# Reading a minibinder interface on a Bacillales amidohydrolase-related protein

The target is an amidohydrolase-related domain-containing protein from Bacillales, and the binder is a 75-residue helical miniprotein.

Target sequence: MAYIIENANILKRKELKTCSLFIQDNRIASIQSNFKYYRHIKMDLEPYIMTPSFVLLNSNIPLKNSFQDMKKWMIDYFLTKGSTTLFTYVQASFAEEIPDKINELKVALSSSPIDYLIGVKIPMRLITPSMIRKCKKEKVPAIFVDLDNPDELASVPWGWIREALFPYNCPLIPIFSSTEKKEAKAVLSKWLTIMEKEKIPALLEELEENIPLSATVLNKIGLFPHKGSLMNGTELSYNLYEKSREIINVDEAALFHYYGDRLAITVHKGKIVRSGKEVLFKPGYGEYVKVRTPSFFSL

Starting binder: SRRRRRARRFRNFILSLLQSIESTSTSPYVKLKASQLRGIVSRIVVDDDDDDDASESILRRLFIRVMDLLQEEER

Predicted complex (target, then binder):
Amino acid sequence: MAYIIENANILKRKELKTCSLFIQDNRIASIQSNFKYYRHIKMDLEPYIMTPSFVLLNSNIPLKNSFQDMKKWMIDYFLTKGSTTLFTYVQASFAEEIPDKINELKVALSSSPIDYLIGVKIPMRLITPSMIRKCKKEKVPAIFVDLDNPDELASVPWGWIREALFPYNCPLIPIFSSTEKKEAKAVLSKWLTIMEKEKIPALLEELEENIPLSATVLNKIGLFPHKGSLMNGTELSYNLYEKSREIINVDEAALFHYYGDRLAITVHKGKIVRSGKEVLFKPGYGEYVKVRTPSFFSL
Amino acid sequence: SRRRRRARRFRNFILSLLQSIESTSTSPYVKLKASQLRGIVSRIVVDDDDDDDASESILRRLFIRVMDLLQEEER
Repeated sequence: MAYIIENANILKRKELKTCSLFIQDNRIASIQSNFKYYRHIKMDLEPYIMTPSFVLLNSNIPLKNSFQDMKKWMIDYFLTKGSTTLFTYVQASFAEEIPDKINELKVALSSSPIDYLIGVKIPMRLITPSMIRKCKKEKVPAIFVDLDNPDELASVPWGWIREALFPYNCPLIPIFSSTEKKEAKAVLSKWLTIMEKEKIPALLEELEENIPLSATVLNKIGLFPHKGSLMNGTELSYNLYEKSREIINVDEAALFHYYGDRLAITVHKGKIVRSGKEVLFKPGYGEYVKVRTPSFFSL
Repeated sequence: SRRRRRARRFRNFILSLLQSIESTSTSPYVKLKASQLRGIVSRIVVDDDDDDDASESILRRLFIRVMDLLQEEER
């Protein structure tokens, strides 16, 4: 069964561009200026701004709490925010525990109403070729590196690390745990210099929690275009914000940060999960996202 | 006033979608359900009273049923 989304107002580089989407089997089959010669059900979205649903990083999952606490957390941090995908990570102290920790978290998230993917956080001493190869074998979308010993950062054998990451090339993502701003700036500057010099697939700054991941980040972790875009062949997962004259020259980040009160409708994989204040919590509707090609595009 | 305009705009959006479902669907069951929902939505009054939130809440729940009906059309 097919239908047409008409007059969707989609943000592209802070400009609203209007197009129509042909929907088939809860996926975007094609995008054109109009489908006026097609005889299908039409949903007119002219009153709204349409965004992809958001992917958020959150490392504070209440795993030891009741199902009701987990449900409230999913609603408060994701479903009411227009996010239908959770990016998180497990902490590993040695390579052999990675598969078990990922599987344990998958079990804990089995009732999730939203999709999820799981990276791995390691201390600096574990930045070794064998650890990287283990993460690659397990198709980990990103390796979070706790910068707990920054003086030793230059002594890591980065050439071997680069070779171990290739060809999968999931990104290294820095986590800085110091509260001292001056030290944090110096450590991140050193990280940036090494990552650029050694050509390591990496983020050059910390990834902020609980905000929409950019297309660049989504590509590096292997989610773009399947998450965070509205393109031919992608899932039908989107937000509708009420359009108004006040919403000009904004991007998706600004919509999220400043216009959350205008988020009217959220759809995940063609099914409505939020309508105004009404949240439809669908236990087990979310799926684990298996990443195959991190850093695939030249974004 | 902005809440009233929001609720009225959403009501009109739902009605337009239901009309398209009713006129386009090839399923007699889906056509009938769309007609019934359109009648219900048409009778919802959006005014300046303190009950604007109640009207909007009802419309939001009805839209969920409309989206479920659209999924039935896909079968």

The binder lays two helices against target strands and loops. Helix 1 runs along target H40 to Y48 and also reaches E242 and I265. Helix 3 covers target I265, I272 and S275 to L280, and the binder's tail lies by target M1.

All structures and binding effects here come from computer prediction, not from measurement. Each step mutates the parent, the best design so far, and is compared with it.

## Helix 1 and the end of helix 3

Step 1. Do F10L and Q71M render the binder less effective at binding the target?

Result: Yes, it is predicted to be far less effective. Binder F10 rests on target I265, whereas leucine only grazes Y48. Methionine cannot reproduce Q71's hydrogen bonds to target N26 and the G270 backbone. Either loss could matter, and the starting design stays the parent.

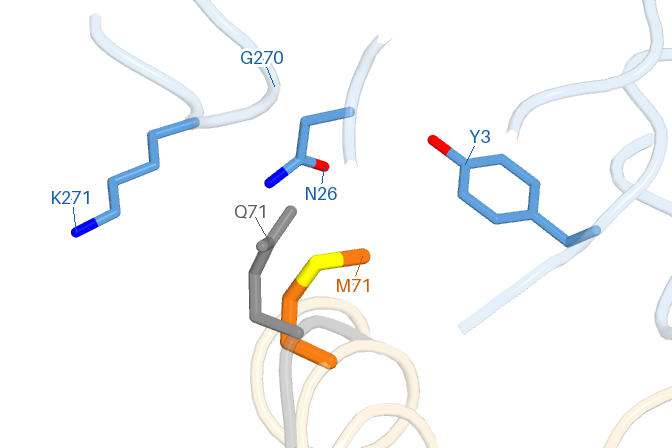
Q71M beside target Y3, N26, G270 and K271, with the old side chain gray, the new one orange and target residues blue. In every panel, a dashed line is a polar contact in that particular model; only those that persist from model to model count as bonds in the text.

Step 2. What happens to affinity when F13Y and S20E are introduced?

Result: Predicted affinity falls sharply. Binder F13 lies against target M43, D44, L45 and Y48, and tyrosine trades that packing for a hydrogen bond to the D44 backbone. Binder E20 keeps serine's bond to the target K42 backbone. Binder R6 and F10 also lose packing, suggesting that helix 1 shifts, though neither mutation can be singled out.

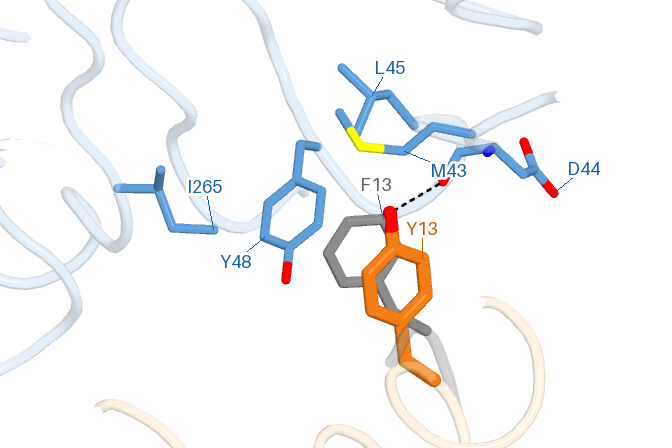
F13Y with target M43, D44, L45, Y48 and I265.

Step 3. How do R2G and E74D alter the way the binder recognises the target?

Result: Modelled recognition is essentially unchanged. Glycine removes binder R2's positive charge from beside target R262 and makes no lasting contact. In the tail, D74 still touches target M1 and adds a hydrogen bond to its backbone, but sits near the similarly charged D25. Neither mutation is kept.

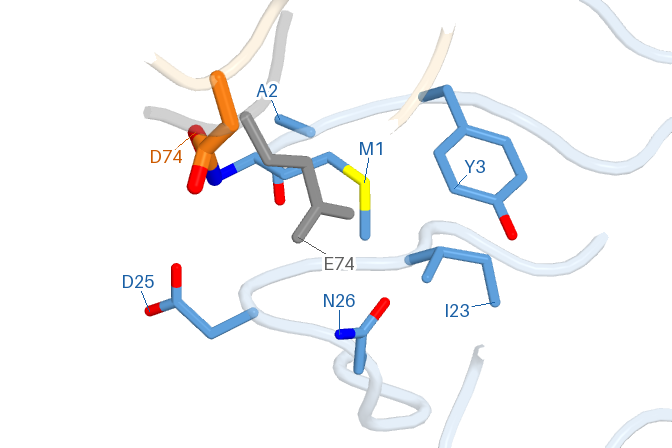
E74D with target M1, A2, Y3, I23, D25 and N26.

Step 4. Are F10L and Q71E likely to be harmful to binding?

Result: Yes, the pair is predicted to be very harmful. Binder L10 again leaves target I265, while E71 exchanges glutamine's hydrogen bonds for a salt bridge with target K271. F10L is shared with step 1, making it a suspect, but both variants also give up Q71.

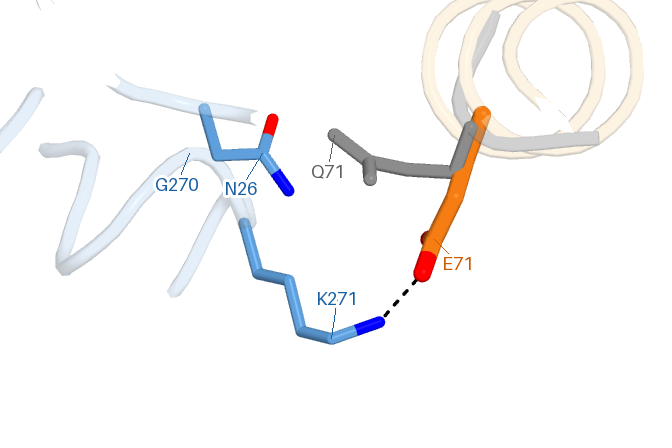
Q71E with target N26, G270 and K271.

Step 5. Do F13V and T24Q render the binder less effective?

Result: No, it is predicted to be about equally effective. The smaller valine leaves F13's broad patch and touches target P47, while binder Q24 lies on target H40 and I41 as threonine does. Binder F63 gains contact with target M43, which may compensate. The parent stays, but an aromatic ring at position 13 appears dispensable.

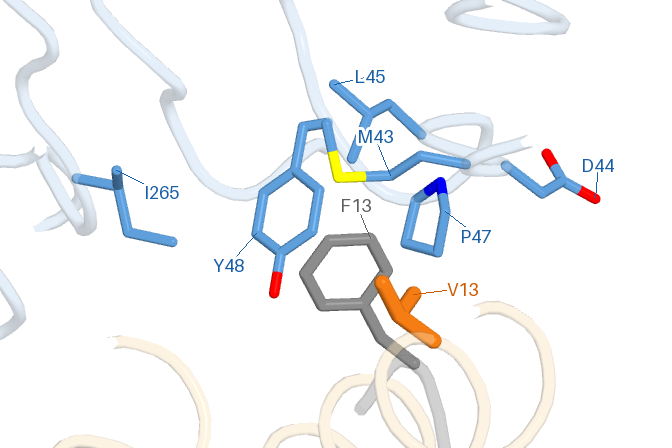
F13V with target M43, D44, L45, P47, Y48 and I265.

## The binder's two ends

Step 6. What happens to affinity when R2Q is introduced?

Result: Predicted affinity holds steady. Neutral glutamine removes the like-charge pairing with target R262 and only brushes that residue. Together with step 3, this suggests that binder position 2 contributes little. The mutation is dropped.

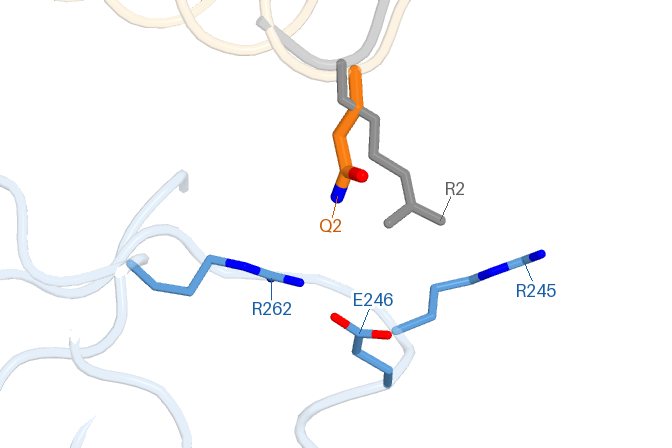
R2Q with target R245, E246 and R262.

Step 7. How does E74G alter recognition?

Result: Modelled recognition improves, and this design becomes the parent. Binder E74 rests on target M1, which glycine hardly reaches, so the contacts do not explain the gain. Removing an acid near target D25 may help, which would fit the lack of improvement when aspartate keeps the charge.

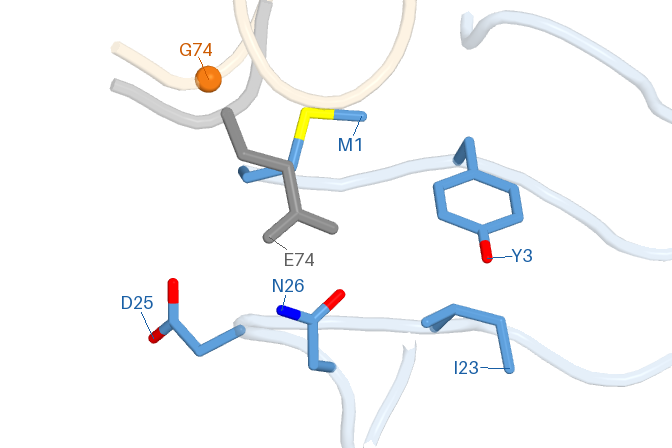
E74G with target M1, Y3, I23, D25 and N26.

## Along the two helices

Step 8. Are R6K and S20E likely to be harmful to binding?

Result: Yes, they are predicted to be harmful and are not kept. Binder K6 preserves arginine's packing and salt bridge with target E242. Binder E20 retains the bond to the target K42 backbone and adds contact with I41, but binder Q71 loses its bond to target N26. Both variants carrying S20E fare worse, hinting that a small side chain fits better, although it is never changed alone.

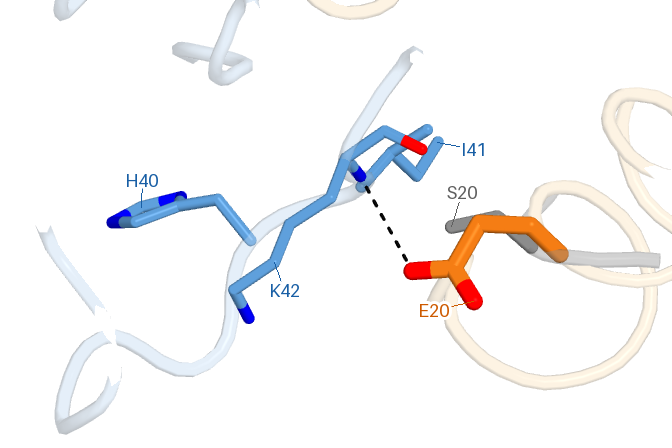
S20E with target H40, I41 and K42.

Step 9. Does M67Y render the binder less effective?

Result: No, the prediction is about the same. Tyrosine keeps binder M67's contacts with target M43 and I272, reaches V267 and hydrogen bonds to Y238. The site evidently has room for a ring, but the extra contacts bring no clear gain, so methionine stays.

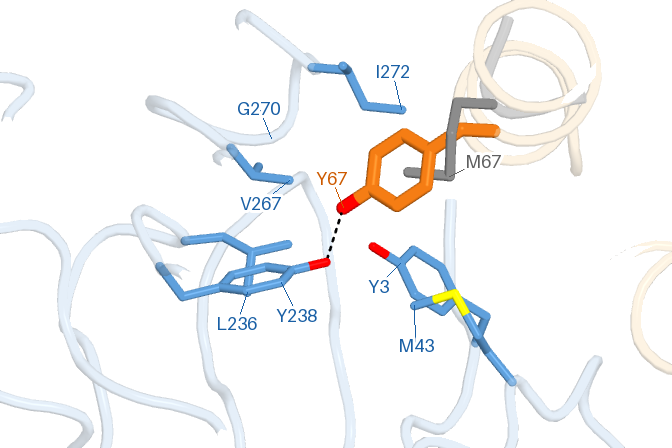
M67Y with target Y3, M43, L236, Y238, V267, G270 and I272.

Step 10. What happens to affinity when F13R and R60H are introduced?

Result: Predicted affinity barely moves, and the parent stays. Binder R13 shifts from phenylalanine's patch to target P47 and Y48, hydrogen bonding to the latter. Like R60, binder H60 lies on target S275 and G276, and it hydrogen bonds to both. Each replacement finds partners, which may explain the tolerance.

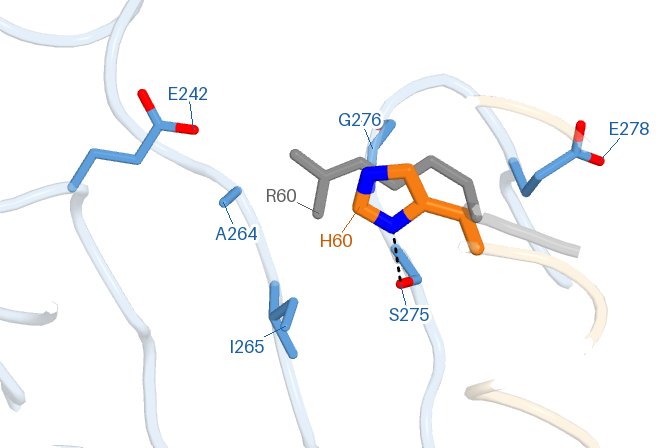
R60H with target E242, A264, I265, S275, G276 and E278.

Step 11. How does R61T alter recognition?

Result: Modelled recognition worsens. Binder R61 lies against target E278 and forms a salt bridge with it, while short, neutral threonine makes no stable contact. Binder I64 also loses its packing on target I272 and S275. This single mutation suggests that arginine's reach and charge help seat helix 3, and R61 stays.

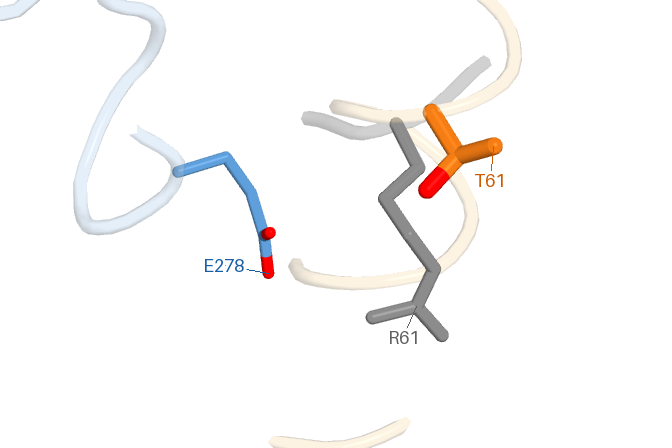
R61T with target E278.

Step 12. Are L17F and T24E likely to be harmful to binding?

Result: No, they are predicted to be beneficial, and both join E74G in the new parent. Binder L17 touches target M43 alone, whereas the larger phenylalanine spans I41, K42 and M43. Binder E24 keeps threonine's packing on target H40 and I41 and adds a salt bridge with R39. Broader packing and complementary charge are both plausible causes, and their shares are unknown.

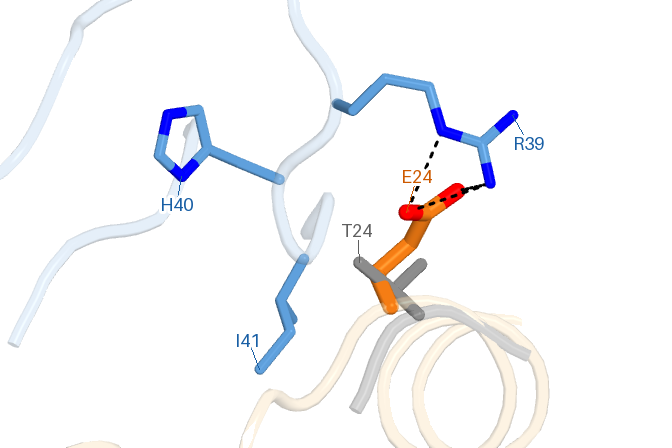
T24E with target R39, H40 and I41.

## The middle of helix 3

Step 13. Do R61Y and I64M render the binder less effective?

Result: Yes, it is predicted to be much less effective, so neither is kept. Binder Y61 loses the salt bridge to target E278 and finds no steady partner. Binder M64 keeps isoleucine's contacts with target I272 and L280 but not S275, and binder R60 loses its salt bridge to target E242. The drop agrees with step 11, though I64M may add to it.

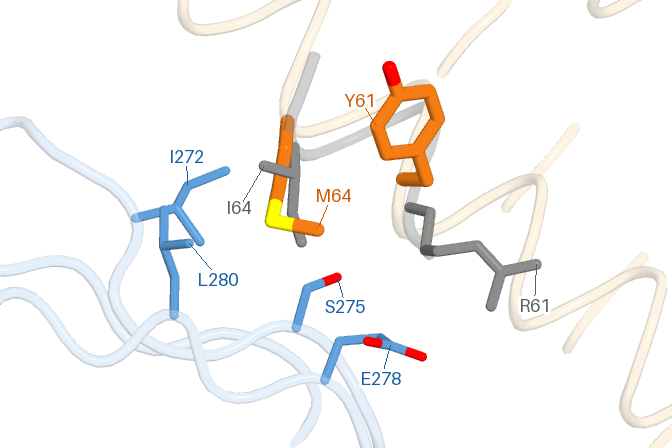
I64M and R61Y with target I272, S275, E278 and L280.

Step 14. What happens to affinity when F63N and E73I are introduced?

Result: Predicted affinity falls steeply, and the binder cannot be placed reliably, so its new contacts are unknown. In the parent, binder F63 covers target I265 and I272, and E73 touches target M1 and I41. Small, polar asparagine would suit those two isoleucines poorly, but E73I may share responsibility.

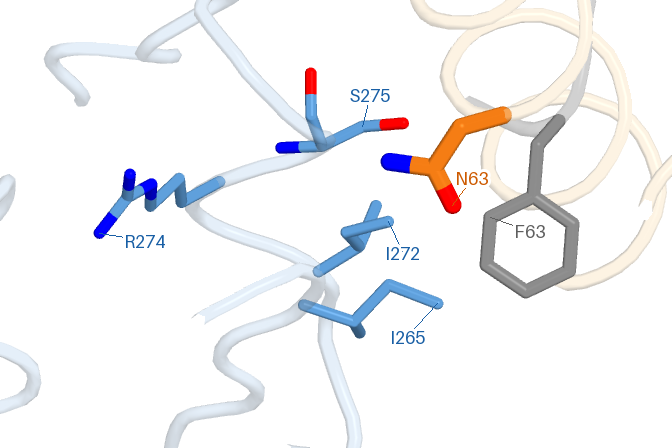
F63N laid onto the parent's pose, with target I265, I272, R274 and S275.

## The whole interface

The best design is the one from step 12, carrying L17F, T24E and E74G. Its predicted binding is far better than the starting design's, and its interface is modelled with confidence.

Final binder: SRRRRRARRFRNFILSFLQSIESESTSPYVKLKASQLRGIVSRIVVDDDDDDDASESILRRLFIRVMDLLQEEGR

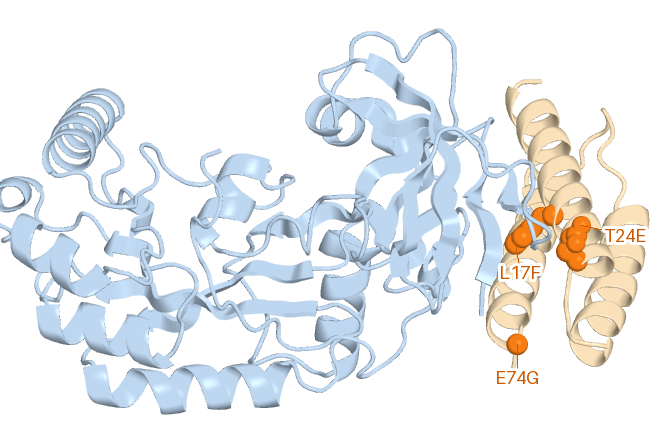
The final complex, with the target pale blue, the binder pale orange and side chains that differ from the start as orange spheres.

The predictions favor a nonpolar centre. Binder F17 and I21 cover the target's I41 to M43 stretch, while F63, I64 and M67 gather around target I272. Around that centre they favor complementary charges: binder R61 against target E278, which has the most direct support, along with E24 against R39 and R6 against E242. Small side chains are favored at binder position 20, where serine bonds to the target backbone, and at 74, where glycine outperforms glutamate.

Binder position 2 looks permissive, 67 accepts tyrosine, and in paired changes 13 accepts valine or arginine and 60 accepts histidine, all without predicted gain. The predictions argue against replacing R61 with an uncharged residue. On weaker evidence from paired mutations, they also discourage F10L, S20E, F63N and giving up Q71's hydrogen bonds.